# Editing a minibinder against a bacterial cyclophilin-like domain

Target, a bacterial cyclophilin-like domain-containing protein: MKLKITIEGNTATAILYNTPTSRDFVTMLPLTVEMDDYANTEKIFYPSRKLSVQDAPKGFNPSVGDITLYAPWGNIALFYKDFGYSNGLISLGKITSGIEYFKVKGKIAVTFELEQ

Starting minibinder, 63 residues: MTEEERRLAARVRRRFGEYLQSELDAAEDPAEIDRLLAMLEANDEMPNASVAEIDAKFRPYFQ

A model of the two together, with the target as the first chain:
């Protein structure tokens, strides 16, 4: 599944894996949210509803471009830096172009759309 | 805290409680069960915590 992501008028692209969590996220699209920095490693937002964690592994080590769900709080986390192992972190997909548009400090307006 | 921040914190606290209960239902290791129960109890004792307070308290358990 391919995403078009608009960040403050700029365009990024991503691929979502075919997992229960990613398929559930897709049902919310198109989605416009405000994302903010966490720990200077990721942009986050809190979906309005719970996303499926069916069949998700215990956790993983995120890399630059990873789009994830942090199951304990239920937020989406999009990494613009590598981070250590995080229990409860679920991979949704990966940015394929335009990661630089997420490295702007502070709150950003982001639109996620399923691309045909 | 603003009203919007308070609503978000309440939602995160509830979501975390649900997550902990789901993990507890699947847990088999006695030490992990004890940790999960302790976190559930601590979360129940923080009804007015901000998201930042929840994060500071509990994030280390997952690192």
């Amino acid at each position: 599944m391919k995403l078009k992501i608009t960040i403050e008028g700029n365009t990024a692209t991503a691929i979502l894996y075919n997992t229960p969590t990613s398929r559930d996220f897709v049902t919310m699209l198109p989605l416009t949210v405000e994302m903010d920095d966490y720990a200077n490693t990721e942009k986050i937002f809190y979906p309005s509803r719970k996303l499926s964690v069916q069949d998700a592994p215990k956790g993983f080590n995120p890399s630059v471009g990873d789009i994830t769900l942090y199951a304990p709080w239920g937020n989406i986390a999009l990494f613009y830096k590598d981070f250590g192992y995080s229990n409860g972190l679920i991979s949704l997909g990966k940015i394929t172009s335009g990661i630089e548009y997420f490295k702007v400090k502070g709150k950003i307006a982001v639109t996620f759309e399923l691309e045909q | 805290m603003t009203e919007e921040e308070r609503r978000l914190a309440a939602r995160v606290r509830r979501r975390f409680g649900e997550y902990l209960q789901s993990e507890l239902d699947a847990a088999e290791d006695p030490a992990e069960i004890d940790r999960l129960l302790a976190m559930l109890e601590a979360n129940d004792e923080m009804p007015n915590a901000s998201v930042a307070e929840i994060d500071a308290k509990f994030r280390p358990y997952f690192q």

The site comprised the target's strand residue Tyr38, its Tyr46–Lys50 loop, the stretch from Tyr70 to Trp73, and Asn87. The binder met it with helix 1 (Leu8, Val12, Arg15, Phe16, Tyr19) and helix 3 (Ile54, Asp55, Phe58, Arg59, Phe62).

All structures and outcomes here were computed, and no affinity was measured. Each step applied edits to the parent, the best design so far, and was judged against it.

## The surface around target Pro72 and Trp73

Step 1 combined E18K, D55E and F62N and was predicted to bind far worse. Binder Asp55 had hydrogen-bonded to target Tyr38 and Trp73, and Phe62 had rested on target Pro72 and Asn87. Glutamate may have overreached, asparagine offered no ring, and Lys18 put a like charge near target Lys50. The variant could not be placed reliably on the target, so its own contacts remained unknown.

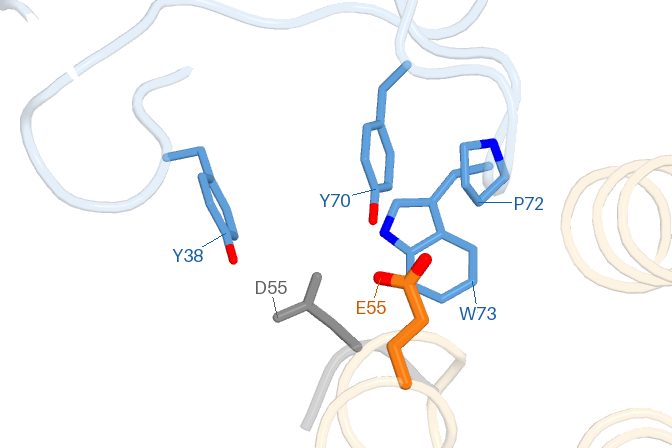
D55E overlaid on the parent's pose near target Tyr38 and Trp73, with the old side chain gray, the new one orange and target residues blue. Throughout, dashed lines are the polar contacts of just the one model drawn; the text follows the consensus of the predictions, so the two can differ.

In step 2, F16L, Y19F and D55A gave a design predicted to bind far worse, again without a dependable pose. Binder Phe16 had lain against target Pro72 and Trp73, and Tyr19 against Ala71 and Pro72. Phe19 kept a ring, but Leu16 lacked one, and alanine could not make Asp55's side-chain hydrogen bonds.

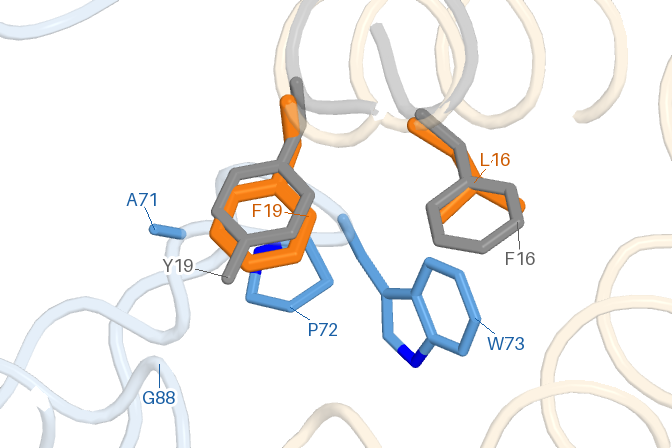
Y19F and F16L overlaid on the parent's pose near target Ala71, Pro72 and Trp73.

R15H, Y19R and I54Y followed in step 3 and were predicted to bind far worse. Binder Arg15 had leaned on target Arg49 and Lys50, and Ile54 on Trp73. No trustworthy complex emerged; a charge beside nonpolar target Pro72, or extra bulk at binder position 54, may have been responsible.

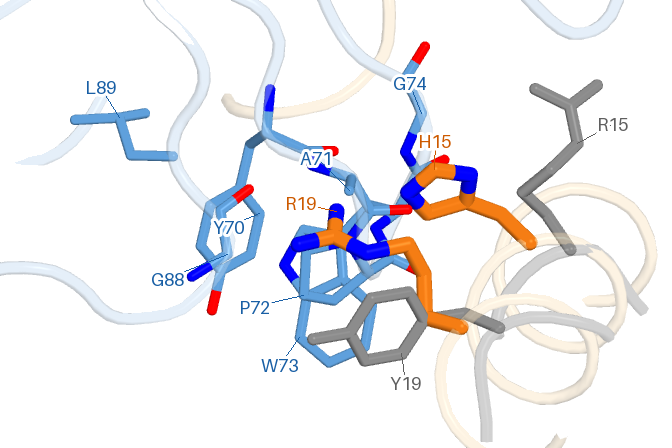
R15H and Y19R overlaid on the parent's pose near target Tyr70 to Gly74.

Step 4, with F16H, E18Q and E23K, was predicted to bind far worse and left the pose uncertain. Histidine was a smaller, more polar partner than Phe16 for target Pro72 and Trp73. Binder Glu18 and Glu23 had only grazed target Lys50 and Lys58, but removing acids near those lysines could also have mattered.

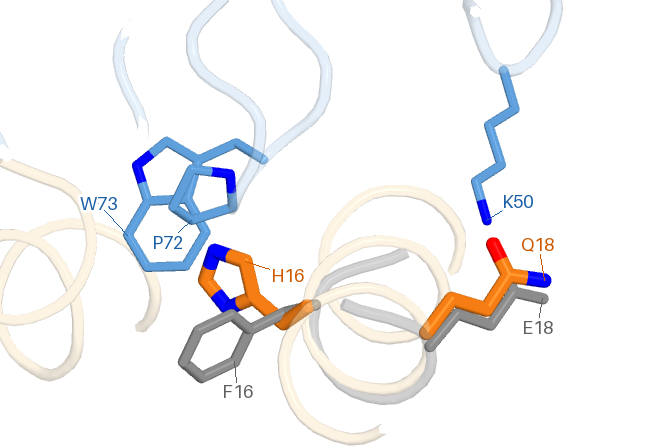
F16H and E18Q overlaid on the parent's pose near target Lys50, Pro72 and Trp73.

The step 5 variant, E23H, D55S and F58L, was predicted to bind far worse. Its placement was unresolved, but two edits had altered partners of target Trp73. Serine was probably too short to replace Asp55's hydrogen bonds, and leucine lacked the aromatic face of binder Phe58.

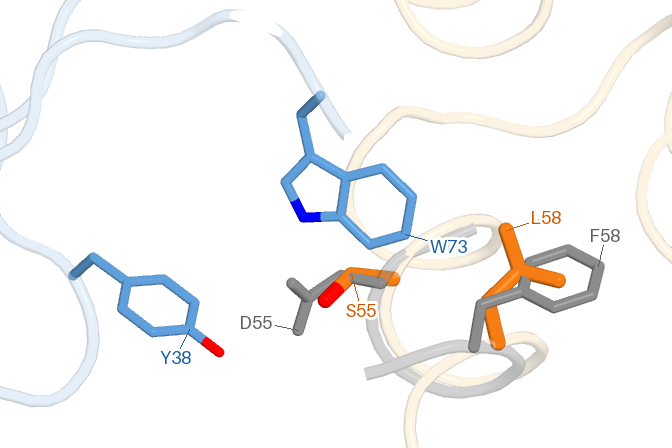
D55S and F58L overlaid on the parent's pose near target Tyr38 and Trp73.

## Helix 1 and the target's Tyr46–Lys50 loop

Step 6 introduced V12Y, R15W and Y19M and was predicted to bind far worse, with no credible docking. The compact binder Val12 had touched both target Tyr46 and Trp73. Large rings at positions 12 and 15 may have crowded this region, while methionine removed the ring beside target Pro72.

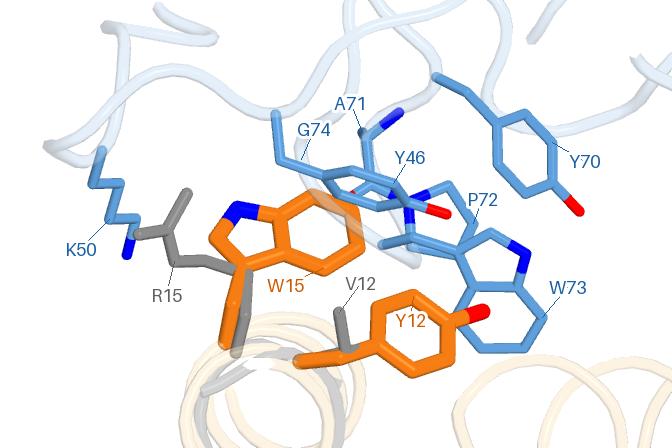
R15W and V12Y overlaid on the parent's pose near target Tyr46, Lys50 and Trp73.

With F16V, Y19F and I54W, step 7 was predicted to bind far worse. Both Phe16 and Ile54 had contacted target Trp73, and shrinking one while enlarging the other plausibly spoiled the fit. No reliable pose was available to confirm this.

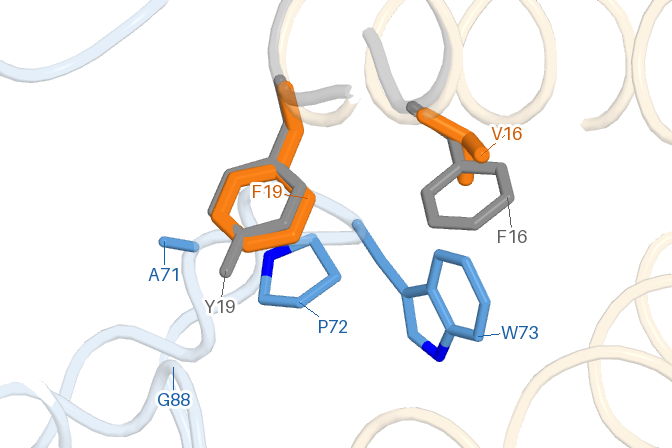
Y19F and F16V overlaid on the parent's pose near target Ala71, Pro72 and Trp73.

Step 8 made R15F, D25E and N48G and was predicted to bind better, becoming the parent. Binder Phe15 kept arginine's contacts with target Arg49 and Lys50 and also reached Trp73. Binder Arg11 gained a hydrogen bond to the backbone of target Pro47, and Phe16 a backbone-to-backbone bond with target Pro72.

Binder positions 25 and 48 made no lasting target contact before or after. R15F was thus the likeliest cause, since it removed a positive charge beside two basic residues and added nonpolar surface, but it was not tested alone.

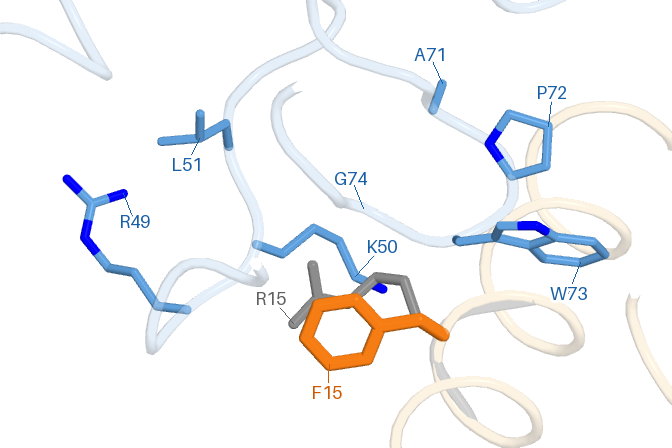
R15F beside target Arg49, Lys50 and Trp73.

## Helix 3 and the target's Tyr38 and Tyr70

In step 9, V12L, F58V and R59L were predicted to bind far worse than the new parent, and the pose became uncertain. Binder Arg59 had hydrogen-bonded to target Tyr38 while lying against it and Tyr70. Leucine could not supply that bond, and Val58 offered target Trp73 less surface than phenylalanine had.

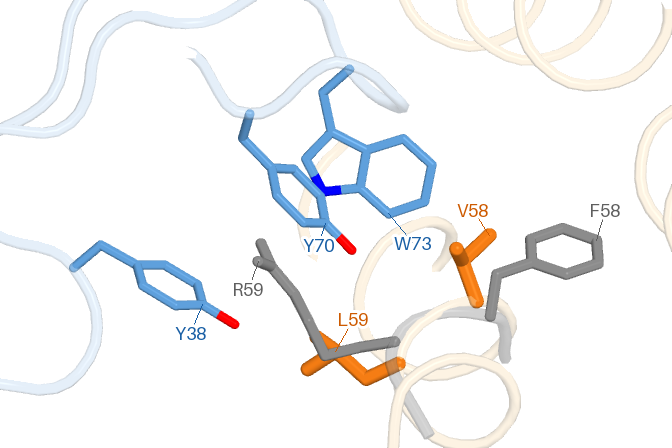
R59L and F58V overlaid on the parent's pose near target Tyr38, Tyr70 and Trp73.

Y19M, R59V and F62Q made up step 10, which was predicted to bind far worse and could not be docked convincingly. Both rings flanking target Pro72 at binder positions 19 and 62 were gone, as was Arg59's hydrogen-bonding group. Phe62's bond to target Asn87 had used backbone atoms, so glutamine could in principle have kept it.

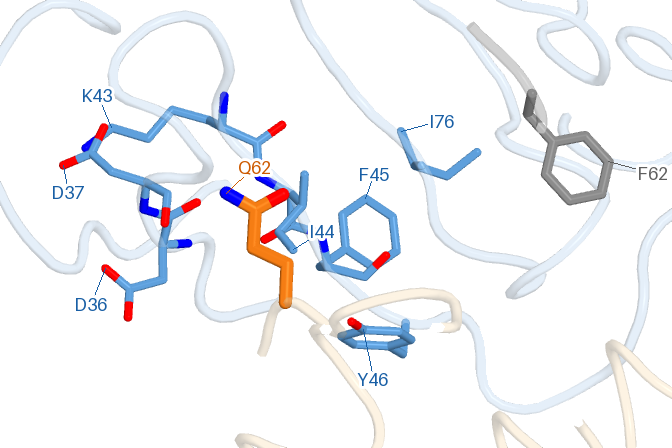
F62Q overlaid on the parent's pose, with target Asp36, Asp37 and Lys43 to Tyr46 drawn.

Step 11 carried R11L, Y19R and R59Y and was predicted to bind far worse. Binder Arg11 had touched target Tyr46 and bonded to the Pro47 backbone, which a leucine side chain could not do. Arg19 again brought charge to a nonpolar patch, and Tyr59 lacked arginine's flexibility, although no dependable complex was found to separate these explanations.

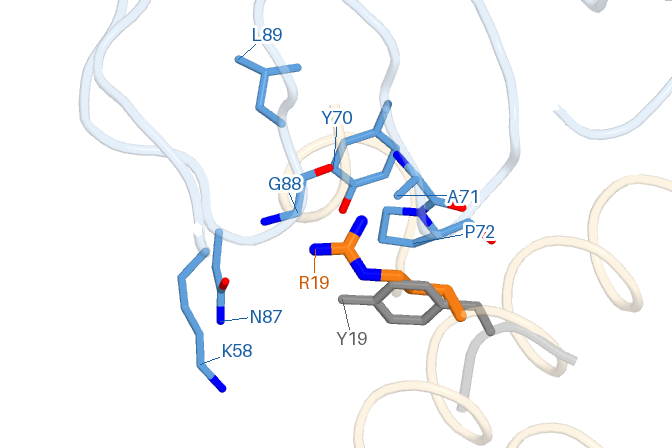
Y19R overlaid on the parent's pose near target Lys58, Ala71 and Pro72.

## The interface rim and the binder's framework

R7E, R11Q and E28T, in step 12, were predicted to bind better and were carried forward. Binder Gln11 retained the hydrogen bond to the target Pro47 backbone and traded contact with Tyr46 for Ser48, suggesting that a neutral donor sufficed. Positions 7 and 28 stayed clear of the target. Less positive charge near target Arg49 and Lys50 may have helped, but no edit was isolated.

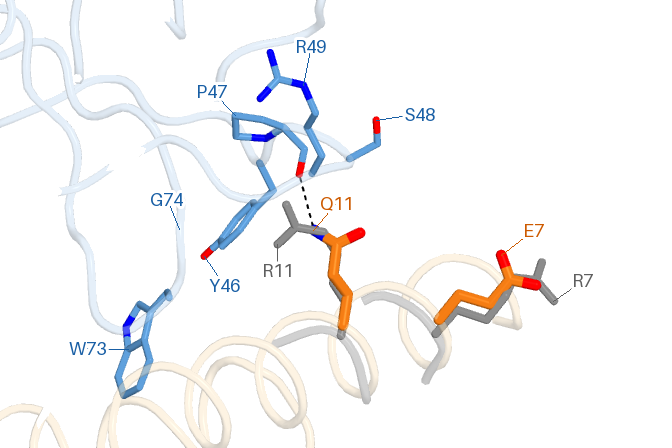
R11Q and R7E near target Tyr46, Pro47, Ser48 and Arg49.

Step 13 combined E18Y, Y19N and D55A and was predicted to bind far worse, with no settled pose. In this parent, binder Glu18 formed a salt bridge with target Lys50, which tyrosine could not preserve. The variant also lacked Tyr19's ring and Asp55's carboxylate.

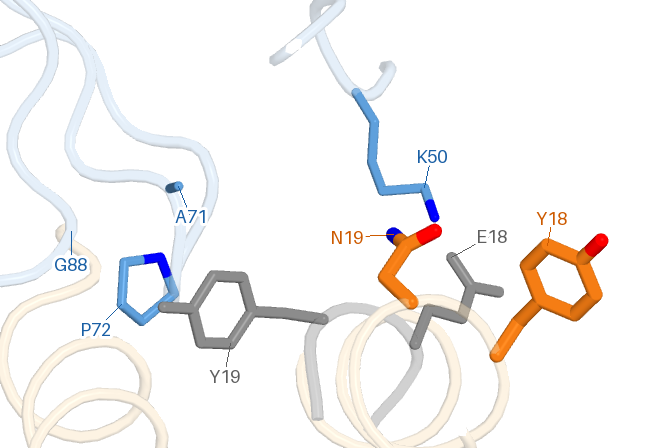
E18Y and Y19N overlaid on the parent's pose near target Lys50, Ala71 and Pro72.

In step 14, R13S, L37E and A52P were predicted to bind far worse, and the variant found no reliable placement. None of these binder positions had consistently touched the target, so contacts did not explain the result. A charge replacing leucine in helix 2, or a proline in helix 3, may have disturbed the fold.

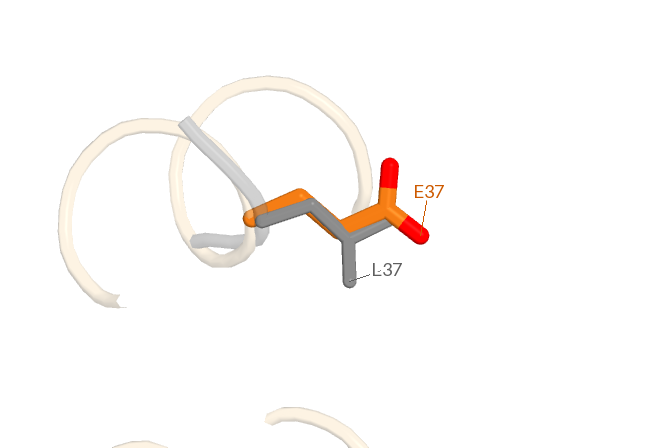
L37E overlaid on the parent's pose, with no target residue near enough to draw.

## Contacts with target Lys50, Pro72 and Tyr38

The edits of step 15, F16V, E18Q and R59I, were predicted to bind far worse. Valine had less reach than Phe16 toward target Pro72 and Trp73, glutamine lacked the charge to pair with target Lys50, and isoleucine could not hydrogen-bond to target Tyr38. Any of these could account for the unresolved pose.

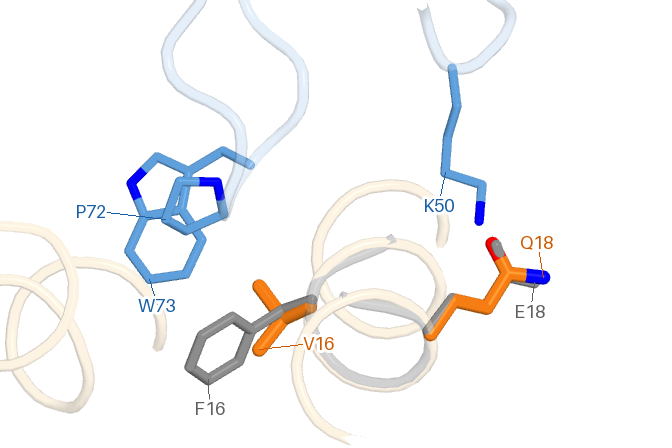
E18Q and F16V overlaid on the parent's pose near target Lys50, Pro72 and Trp73.

Step 16 brought F16L, Y19V and D55V and was predicted to bind far worse, without a credible complex. All three replacements were greasy, yet they lacked the rings that had met target Pro72 and the carboxylate that had engaged target Tyr38 and Trp73. Hydrophobicity alone seemed insufficient.

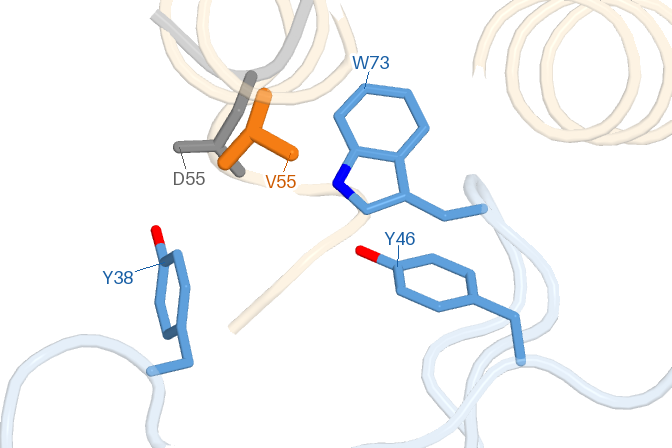
D55V overlaid on the parent's pose near target Tyr38, Tyr46 and Trp73.

For step 17, F16H, E18Q and Y19L yielded a design predicted to bind far worse and placed only doubtfully. Helix 3 was unchanged, which suggested that it could not make up for altered rings at target Pro72 together with a lost charge pair at target Lys50.

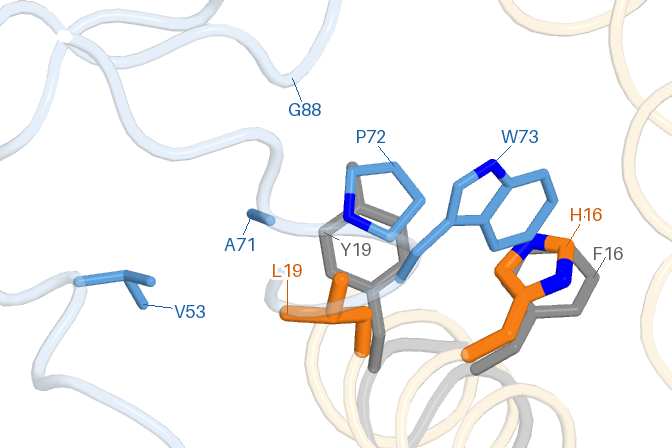
Y19L and F16H overlaid on the parent's pose near target Ala71, Pro72 and Trp73.

## Helix 2 and the binder's periphery

Step 18 made R13S, R35Q and N43H and was predicted to bind better, so it became the parent. These binder positions had no persistent target contact before or after, leaving the gain unexplained by contacts. The acceptance of R13S here pointed to L37E or A52P as the more likely problem in step 14.

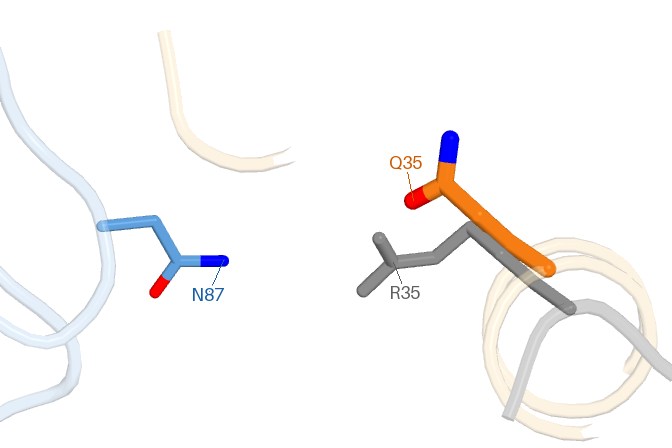
R35Q, with target Asn87 drawn.

E18L, E23M and I54N, in step 19, were predicted to bind far worse and gave no trustworthy pose. Leucine could not keep binder Glu18's salt bridge with target Lys50, and Met23 removed an acid that had brushed target Lys58. Asparagine put a polar group where Ile54 had rested on target Trp73.

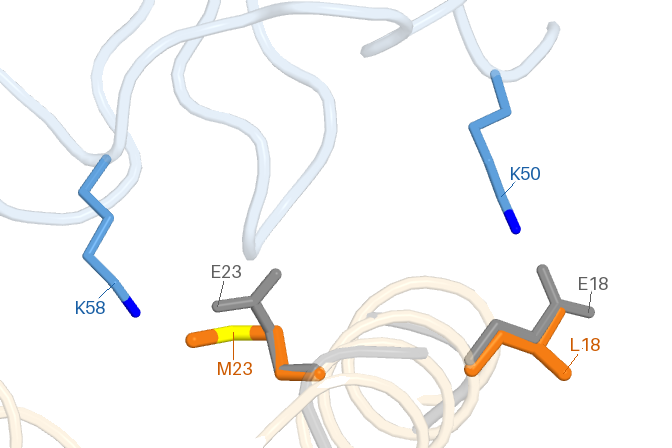
E18L and E23M overlaid on the parent's pose near target Lys50 and Lys58.

## What the target wants from a binder

The best design was that of step 18, carrying R7E, R11Q, R13S, R15F, D25E, E28T, R35Q, N43H and N48G. It was predicted to bind far better than the start, and its interface was modelled with confidence.

Final sequence: MTEEERELAAQVSRFFGEYLQSELEAATDPAEIDQLLAMLEAHDEMPGASVAEIDAKFRPYFQ

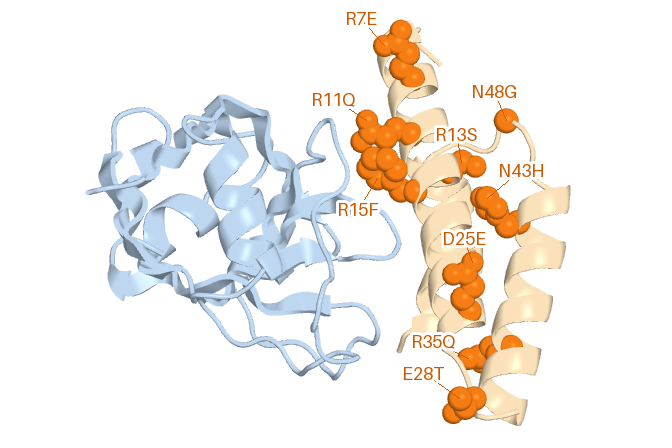
The final complex, with the target pale blue, the binder pale orange and side chains that differ from the start as orange spheres.

The predictions favored a nonpolar collar around target Trp73, formed by compact binder Val12 and Ile54 and aromatic Phe15, Phe16 and Phe58. Binder Phe16, Tyr19 and Phe62 set rings against target Pro72, and Leu8 covered target Tyr46.

The favored polar contacts were binder Asp55 to target Tyr38 and Trp73, Arg59 to target Tyr38, and Gln11 to the target Pro47 backbone. Backbone bonds joined binder Phe16 to target Pro72 and Phe62 to target Asn87. Acids suited the rim, where binder Glu18 and Glu32 formed salt bridges with target Lys50 and Lys58, respectively.

The predictions disfavored variants that shrank the aromatic contacts or made them polar, enlarged positions 12 or 54, replaced Glu18, Asp55 or Arg59, or risked disturbing the helices. Because every step combined edits, these preferences were inferred from groups of changes and were not established for single residues.